# Nanobody substitutions against a DUF5655 domain-containing protein

Target, a DUF5655 domain-containing protein from a Flavobacteriales bacterium: MALVDDWPDVRWEFASGSFMAKVPTTFLRVRPRSRDVQVTFMLDRVVDEFPVTEHIQQSARRVAHAVHVDDPAQVDGQLLNWLREAHALCRR

Starting nanobody, numbered sequentially along the chain: EVQLVESGGGLVQPGGSLRLSCAASGRVSSIYSTGWFRQAPGQEREFVALIERGSGRTDYSDSAKGRFTISRDNAKNTVYLQMNSLKPEDTGVYFCAAFEDDLAASAYWGQGTQVTVSS

Structure prediction before any mutation:
Amino acid sequence: MALVDDWPDVRWEFASGSFMAKVPTTFLRVRPRSRDVQVTFMLDRVVDEFPVTEHIQQSARRVAHAVHVDDPAQVDGQLLNWLREAHALCRR
Amino acid sequence: EVQLVESGGGLVQPGGSLRLSCAASGRVSSIYSTGWFRQAPGQEREFVALIERGSGRTDYSDSAKGRFTISRDNAKNTVYLQMNSLKPEDTGVYFCAAFEDDLAASAYWGQGTQVTVSS
Repeated sequence: MALVDDWPDVRWEFASGSFMAKVPTTFLRVRPRSRDVQVTFMLDRVVDEFPVTEHIQQSARRVAHAVHVDDPAQVDGQLLNWLREAHALCRR
Repeated sequence: EVQLVESGGGLVQPGGSLRLSCAASGRVSSIYSTGWFRQAPGQEREFVALIERGSGRTDYSDSAKGRFTISRDNAKNTVYLQMNSLKPEDTGVYFCAAFEDDLAASAYWGQGTQVTVSS
């Protein structure tokens, strides 16, 4: 998760057991859990493919997506691409 | 620990109007935004409208724009959906949802209220 610290305009907040990255709206939420980490990110479309386990439409063009990470190798190119997309989306 | 109760559904003719209410109780200060969603039989639940509790900023689906207006009364912890120019395709169960932040991991849902648009 430190990889996004160098991205433009990222500011971290901690609230309700989660670390939230904002630009200025939240594009990434990291919630530590006992066996894994829940990673939530915002896209303007539905992604219904592995490793996404759930999604929630929040508004017309904002869909929250979650993955669960229990191995650093799961932070791969696909996840990083989604996080870059979320970063760009939430900066607009 | 947020509870939502929808009301105001009913049977109405095409072209008619209805006003839905979503009353929130419990930890209402934790609500960031409230939205309306609808679900027709055999369909996935779809977004209708959203209002942010603090800013009052709204968002609408394409099908709702120009016909529906979402509003809030923060003193009563109630969000409204004014639905005008109703069409048969607006028929469904309308749910309100509360989100605790702008990137939610989950939502609180009400039980739903039936809206039927039929001659």

All structures and outcomes were computed, and none was measured experimentally.

## Phe99Tyr/Leu103Lys

According to the prediction, Phe99Tyr/Leu103Lys bound far worse than its parent, the starting design. No reliable complex emerged. In the parent's CDR3, Phe99 lay against target Ile56 and Gln58, while Leu103 nestled among target Thr26 to Arg29, Thr40 to Met42 and Ala64. A charged lysine plausibly suited that largely uncharged pocket poorly, although the tyrosine may have contributed.

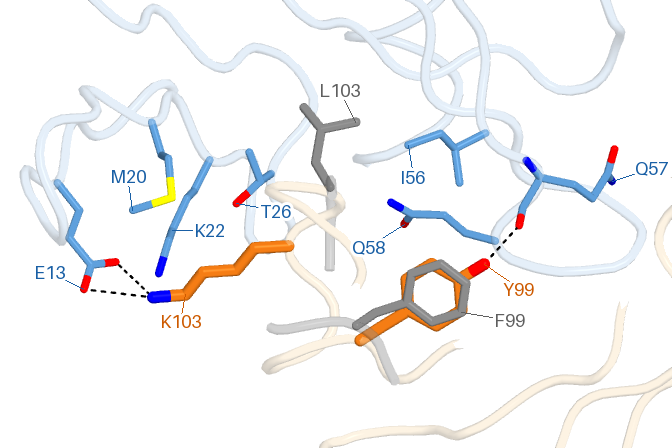
Phe99Tyr/Leu103Lys near target Thr26, Ile56 and Gln58, with old side chains gray, new ones orange and target residues blue. Only one of the repeated predictions is pictured each time, with dashes for its possible hydrogen bonds; only those that persist from model to model count as bonds in the text.

## Asp102Pro/Leu103Ile

Following Asp102Pro/Leu103Ile, the binder was expected to bind far less tightly. Proline gave up the aspartate's hydrogen bonds to target Thr26, instead touching Met20 and bonding to Gln58 through its backbone. Isoleucine kept most of the leucine's contacts, so the lost Thr26 bonds or a stiffer loop may have mattered.

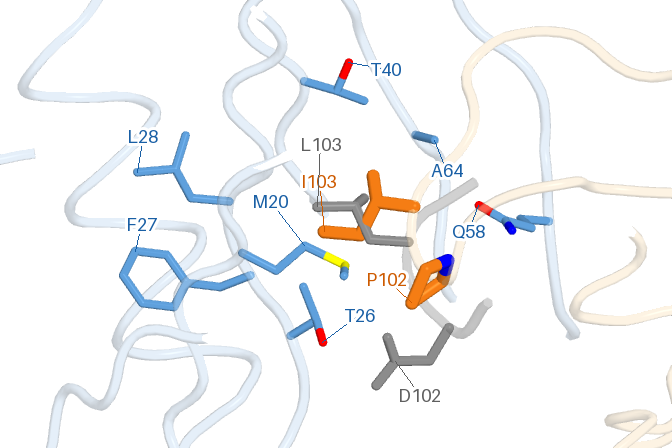
Asp102Pro/Leu103Ile with target Met20, Thr26 and Gln58.

## Ala104Lys/Ser106Thr

If Ala104Lys/Ser106Thr went ahead, the parent was predicted to remain much the better binder. The variant could not be placed reliably. Binder Ala104 had made a backbone hydrogen bond to target Gln58, whereas Ser106 only grazed target Ile56. Lysine may have disturbed this close backbone approach.

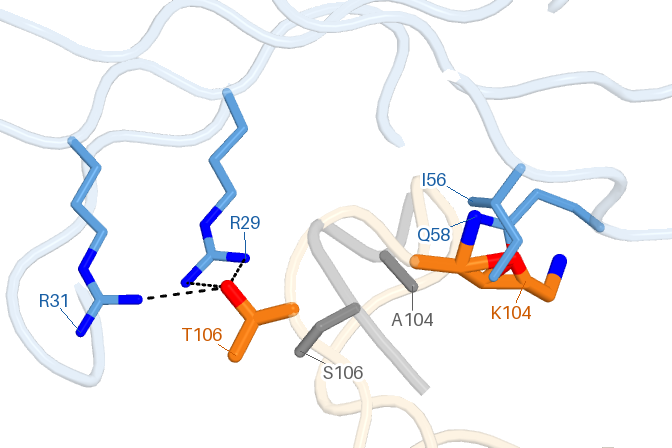
Ala104Lys/Ser106Thr with target Arg29, Ile56 and Gln58.

## Ala105Ser/Ser106Lys

Ala105Ser/Ser106Lys was flagged as probably tighter than the parent, and it became the new parent. Both CDR3 positions stayed peripheral. Binder residue 105 went from brushing target Gln38, Glu54 and Ile56 to brushing Arg29 and Ile56, and residue 106 still skimmed Ile56. These faint contacts did not explain the gain.

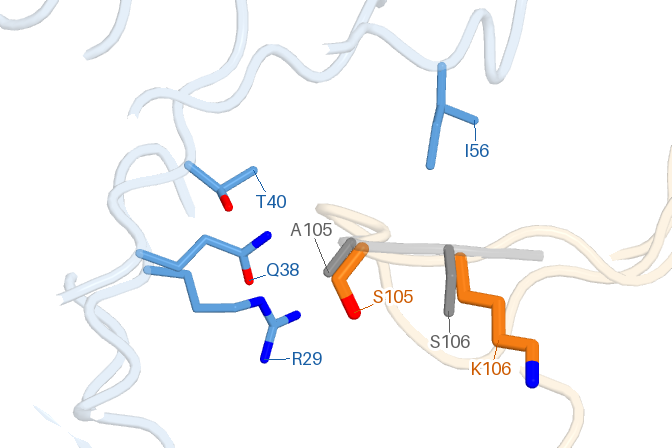
Ala105Ser/Ser106Lys with target Arg29, Gln38 and Ile56.

## Leu50Asn/Asp101Gln

Carrying Leu50Asn/Asp101Gln, the binder formed a stronger predicted interaction than the parent, and both substitutions were carried forward. In CDR2, Asn50 only grazed target Ser59, where leucine had rested. In CDR3, Gln101 lost the salt bridge to target Arg29 but kept the backbone bond to Gln58.

Binder Asp102 and Ala104 gained backbone hydrogen bonds to target Gln58 and Arg29, respectively, while Leu103 lost side-chain contact with Phe27 and Arg29. A better-seated loop backbone may have outweighed the salt bridge, but neither substitution was tested alone.

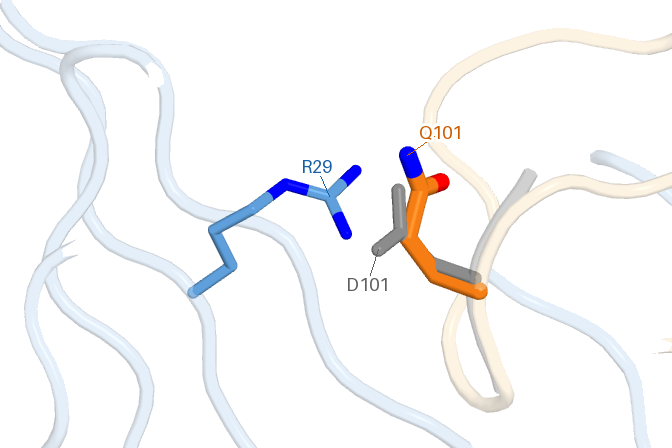
Asp101Gln with target Arg29.

## Phe99Ile/Lys106Ser

With Phe99Ile/Lys106Ser in place, the binder underperformed the parent in the prediction. Ile99 reached target Gln58 but no longer Ile56, which residue 106 still only grazed. Binder Asn50 gained a hydrogen bond to the target's Gln58 backbone, but the backbone bonds from Gln101 to Gln58 and from Ala104 to Arg29 disappeared. The aromatic ring may have helped to support the loop.

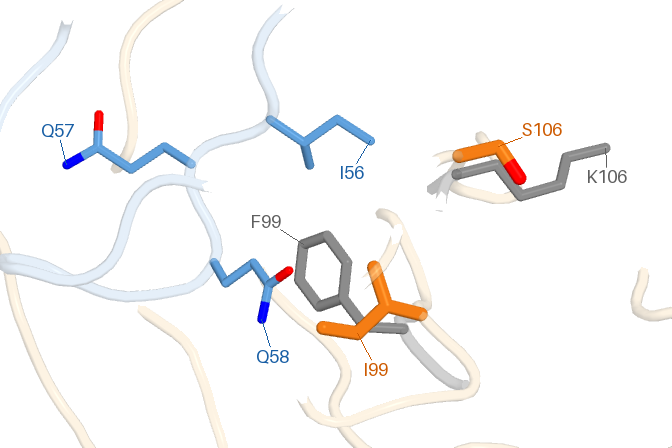
Phe99Ile/Lys106Ser with target Ile56, Gln57 and Gln58.

## Asp59Ser/Leu103Val

The Asp59Ser/Leu103Val variant was predicted to bind far worse than the parent. In CDR2, the new serine preserved the aspartate's contacts with target Ser59 and the Ala60 backbone. The shorter Val103 lost target Leu28, Ala64 and the backbone bond to Arg29, and binder Asp102 lost part of its hold on Thr26. An underfilled pocket seemed the likelier cause.

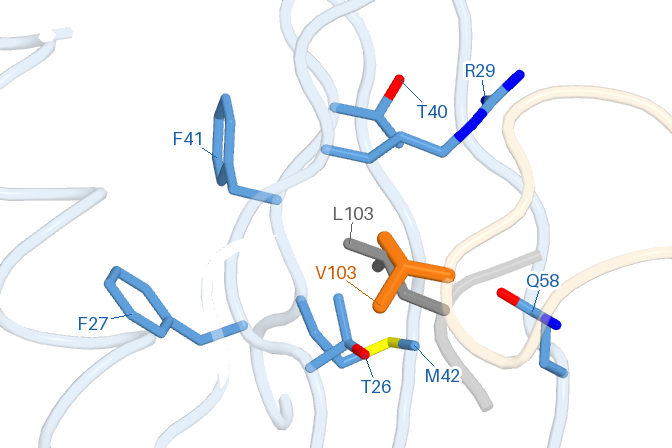
Leu103Val with target Thr26, Arg29, Thr40 and Met42.

## Leu103Tyr/Ala107Phe

After Leu103Tyr/Ala107Phe, modelled binding was far less tight, and no dependable binding geometry was found. Binder Ala107 had hardly reached target Ile56, whereas Leu103 had been enclosed. Tyrosine's rigid ring and hydroxyl may not have fitted the pocket beside target Thr40 and Met42.

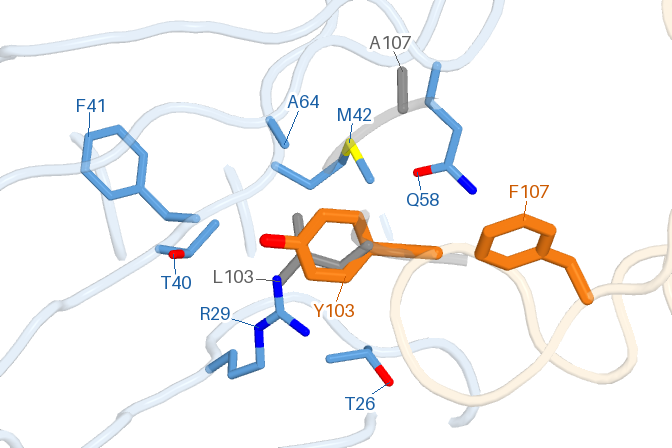
Leu103Tyr/Ala107Phe with target Thr26, Thr40 and Met42.

## Asp59Gly/Asp102Glu

Were Asp59Gly/Asp102Glu adopted, the parent was expected to be the better binder by a wide margin. The longer Glu102 kept the bonds to target Thr26, reached Thr25 and added a salt bridge to Lys22. However, Gly59 lost the contact with target Ser59 and the bond to the Ala60 backbone, and binder Ala104 lost its bond to Arg29. The salt bridge apparently could not compensate.

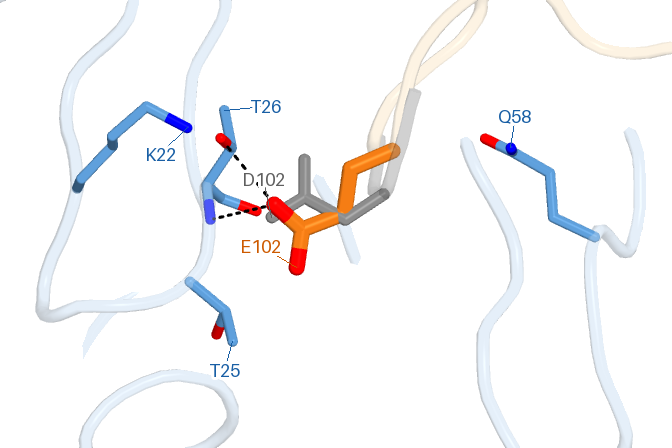
Asp102Glu with target Lys22, Thr25 and Thr26.

## Phe99Tyr/Leu103Ile

Phe99Tyr/Leu103Ile was flagged as probably much looser than the parent. Tyr99 bonded to the target's Gln57 backbone but left Ile56, and Ile103 lost target Leu28 and Ala64. Binder Gln101 gained a hydrogen bond to target Arg29 and Asp102 a salt bridge to Lys22, while Gln101 and Ala104 each lost a backbone bond. New polar contacts seemed a poor exchange for hydrophobic fit and backbone pairing.

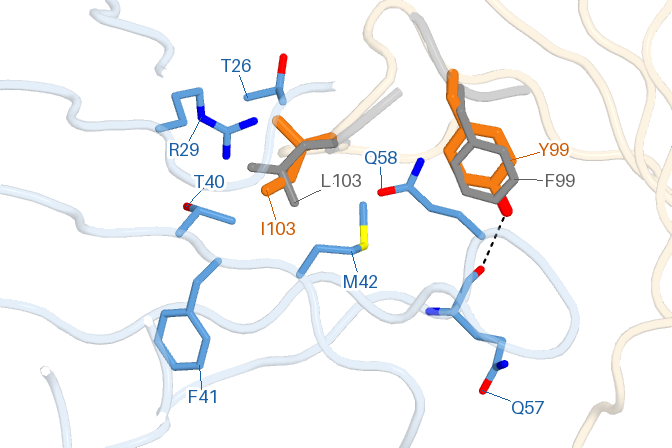
Phe99Tyr/Leu103Ile with target Thr40, Met42, Gln57 and Gln58.

## Leu103Ile/Ser105Ala

Carrying Leu103Ile/Ser105Ala, the binder made a far weaker computed interaction than the parent. Ala105 remained marginal. Ile103 again missed target Leu28 and Ala64, and the backbone bonds of binder residues 102 and 103 were lost, along with that of Ala104 to Arg29. Isoleucine branches closer to the backbone than leucine, so shape probably mattered as well as hydrophobicity.

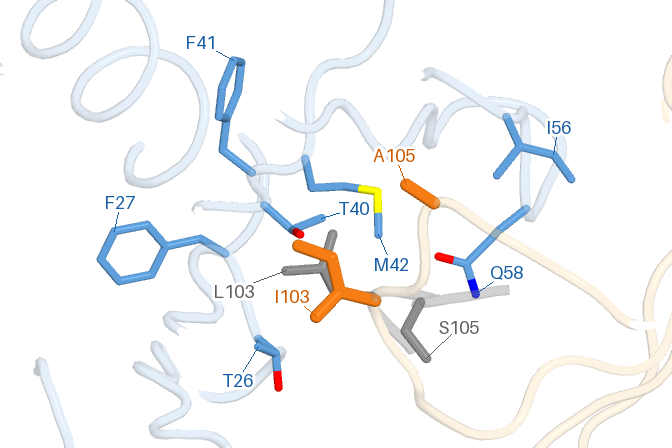
Leu103Ile/Ser105Ala with target Thr26, Thr40, Met42 and Ile56.

## Ala104Gln/Lys106Phe

With Ala104Gln/Lys106Phe in place, the binder fell far short of the parent in the model. Gln104 kept the backbone bond to target Gln58 but lost the snug contact there and the bond to Arg29. Binder Asp102 also lost its bond to Gln58. Phe106, like the lysine, merely brushed target Ile56, offering little in return.

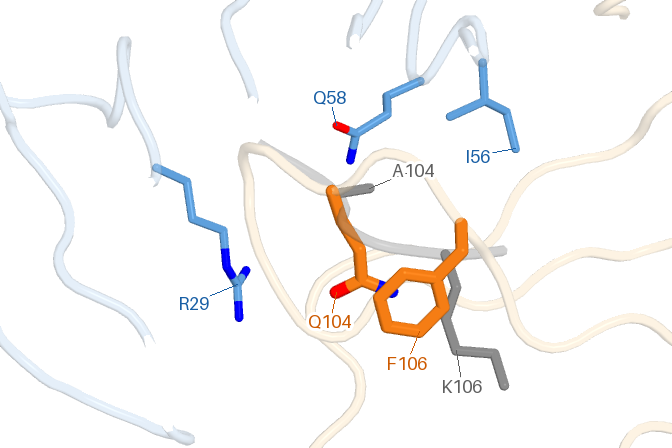
Ala104Gln/Lys106Phe with target Arg29, Ile56 and Gln58.

## Phe99Asn/Ala104Leu

According to the prediction, Phe99Asn/Ala104Leu bound much worse than the parent. With no trustworthy complex, the explanation was tentative. Asparagine removed the ring that had covered target Ile56, and leucine added bulk where the binder's backbone had bonded to both Arg29 and Gln58.

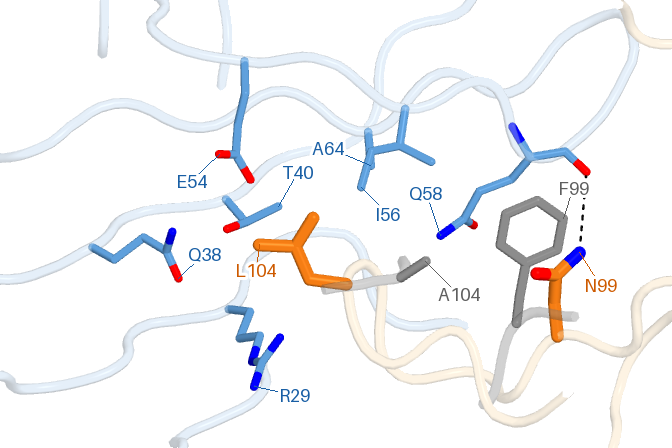
Phe99Asn/Ala104Leu with target Arg29, Ile56 and Gln58.

## Asp102Glu/Ala104Thr

Following Asp102Glu/Ala104Thr, the binder was expected to bind less tightly. Glu102 again reached target Lys22 and held Thr26, but both Thr104 and binder Leu103 lost their backbone bonds to target Arg29. The setback was milder than with Asp59Gly/Asp102Glu, and again the salt bridge came with poorer backbone pairing.

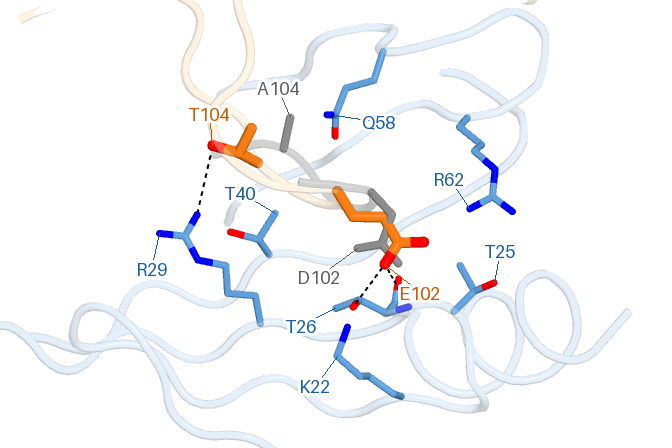
Asp102Glu/Ala104Thr with target Lys22, Thr26, Arg29 and Gln58.

## Asn50Phe/Ala104Leu

If Asn50Phe/Ala104Leu went ahead, the parent was predicted to bind far better. Binder Asn50 had only skimmed target Gln58 and Ser59, and a ring might have crowded them. As in the earlier step with Leu104, no credible complex was obtained, which cast suspicion on the shared leucine.

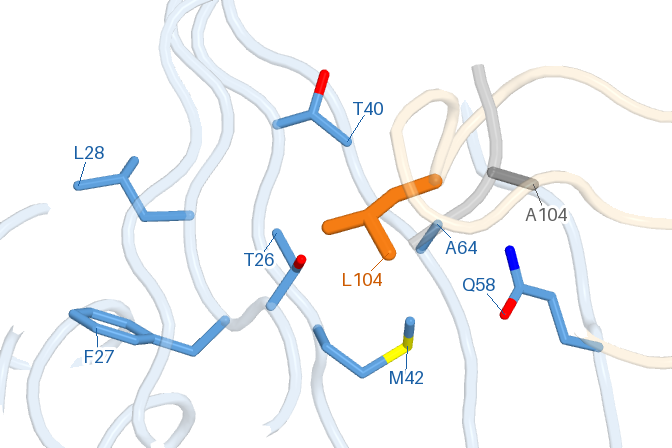
Ala104Leu with target Thr26, Leu28, Thr40 and Gln58.

## Asp59Glu/Ala104Gly

Asp59Glu/Ala104Gly was flagged as probably far looser than the parent. Glu59 added hydrogen bonds to target Ser59 and the Arg61 backbone, and binder Ser105 bonded to Arg29. Yet Gly104 no longer rested against target Gln58, and both it and Leu103 lost their backbone bonds to Arg29. Smallness alone seemed insufficient at position 104, where alanine may have restrained the loop without crowding it.

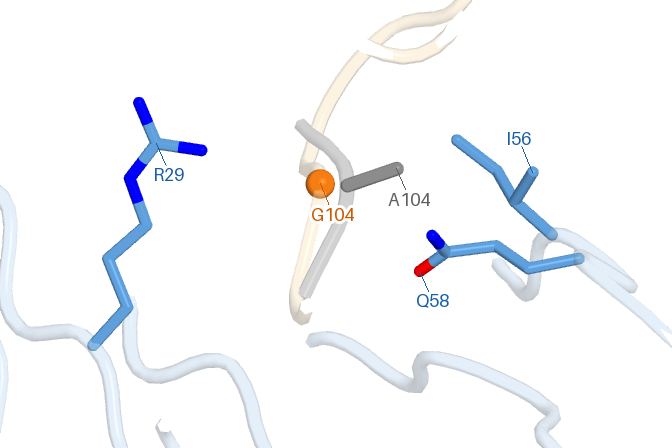
Ala104Gly with target Arg29, Ile56 and Gln58.

## The final design

The best design carried Leu50Asn/Asp101Gln/Ala105Ser/Ser106Lys. It was predicted to bind better than the starting nanobody, with a confidently modelled interface.

Final sequence: EVQLVESGGGLVQPGGSLRLSCAASGRVSSIYSTGWFRQAPGQEREFVANIERGSGRTDYSDSAKGRFTISRDNAKNTVYLQMNSLKPEDTGVYFCAAFEQDLASKAYWGQGTQVTVSS

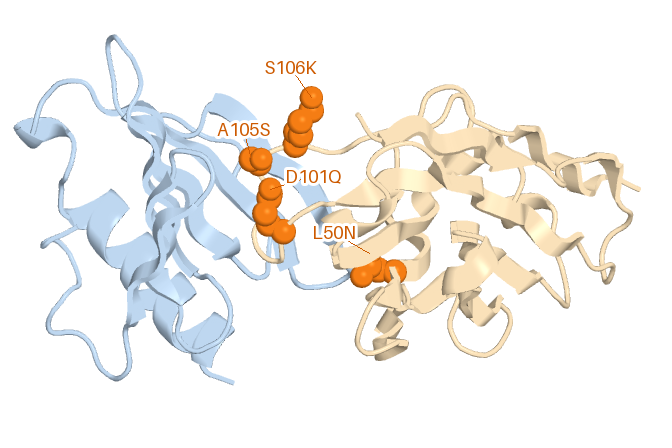
The final complex, with the target pale blue, the binder pale orange and side chains that differ from the start as orange spheres.

## What the predictions favored

The predictions favored a CDR3 whose backbone, from residue 101 to 104, hydrogen-bonded to target Arg29 and Gln58. Around that pairing, they favored leucine at binder position 103 in the pocket of target Thr26, Leu28, Thr40 to Met42 and Ala64, alanine at 104 against Gln58, phenylalanine at 99 over Ile56, and aspartate at 102 bonding to Thr26.

Outside CDR3, binder Asp59 held target Ser59 and the Ala60 backbone, while framework Phe37 met target Gln57 and Phe47 met Ser59 and Ala60. The gains came with polar residues at binder positions 50, 101, 105 and 106. Because substitutions always came in pairs, these preferences remained inferences.

The predictions argued against charged, aromatic or beta-branched residues at binder position 103, anything larger or smaller than alanine at 104, and replacing Phe99. They also discouraged trading the loop's backbone bonds for side-chain contacts such as a salt bridge to target Lys22.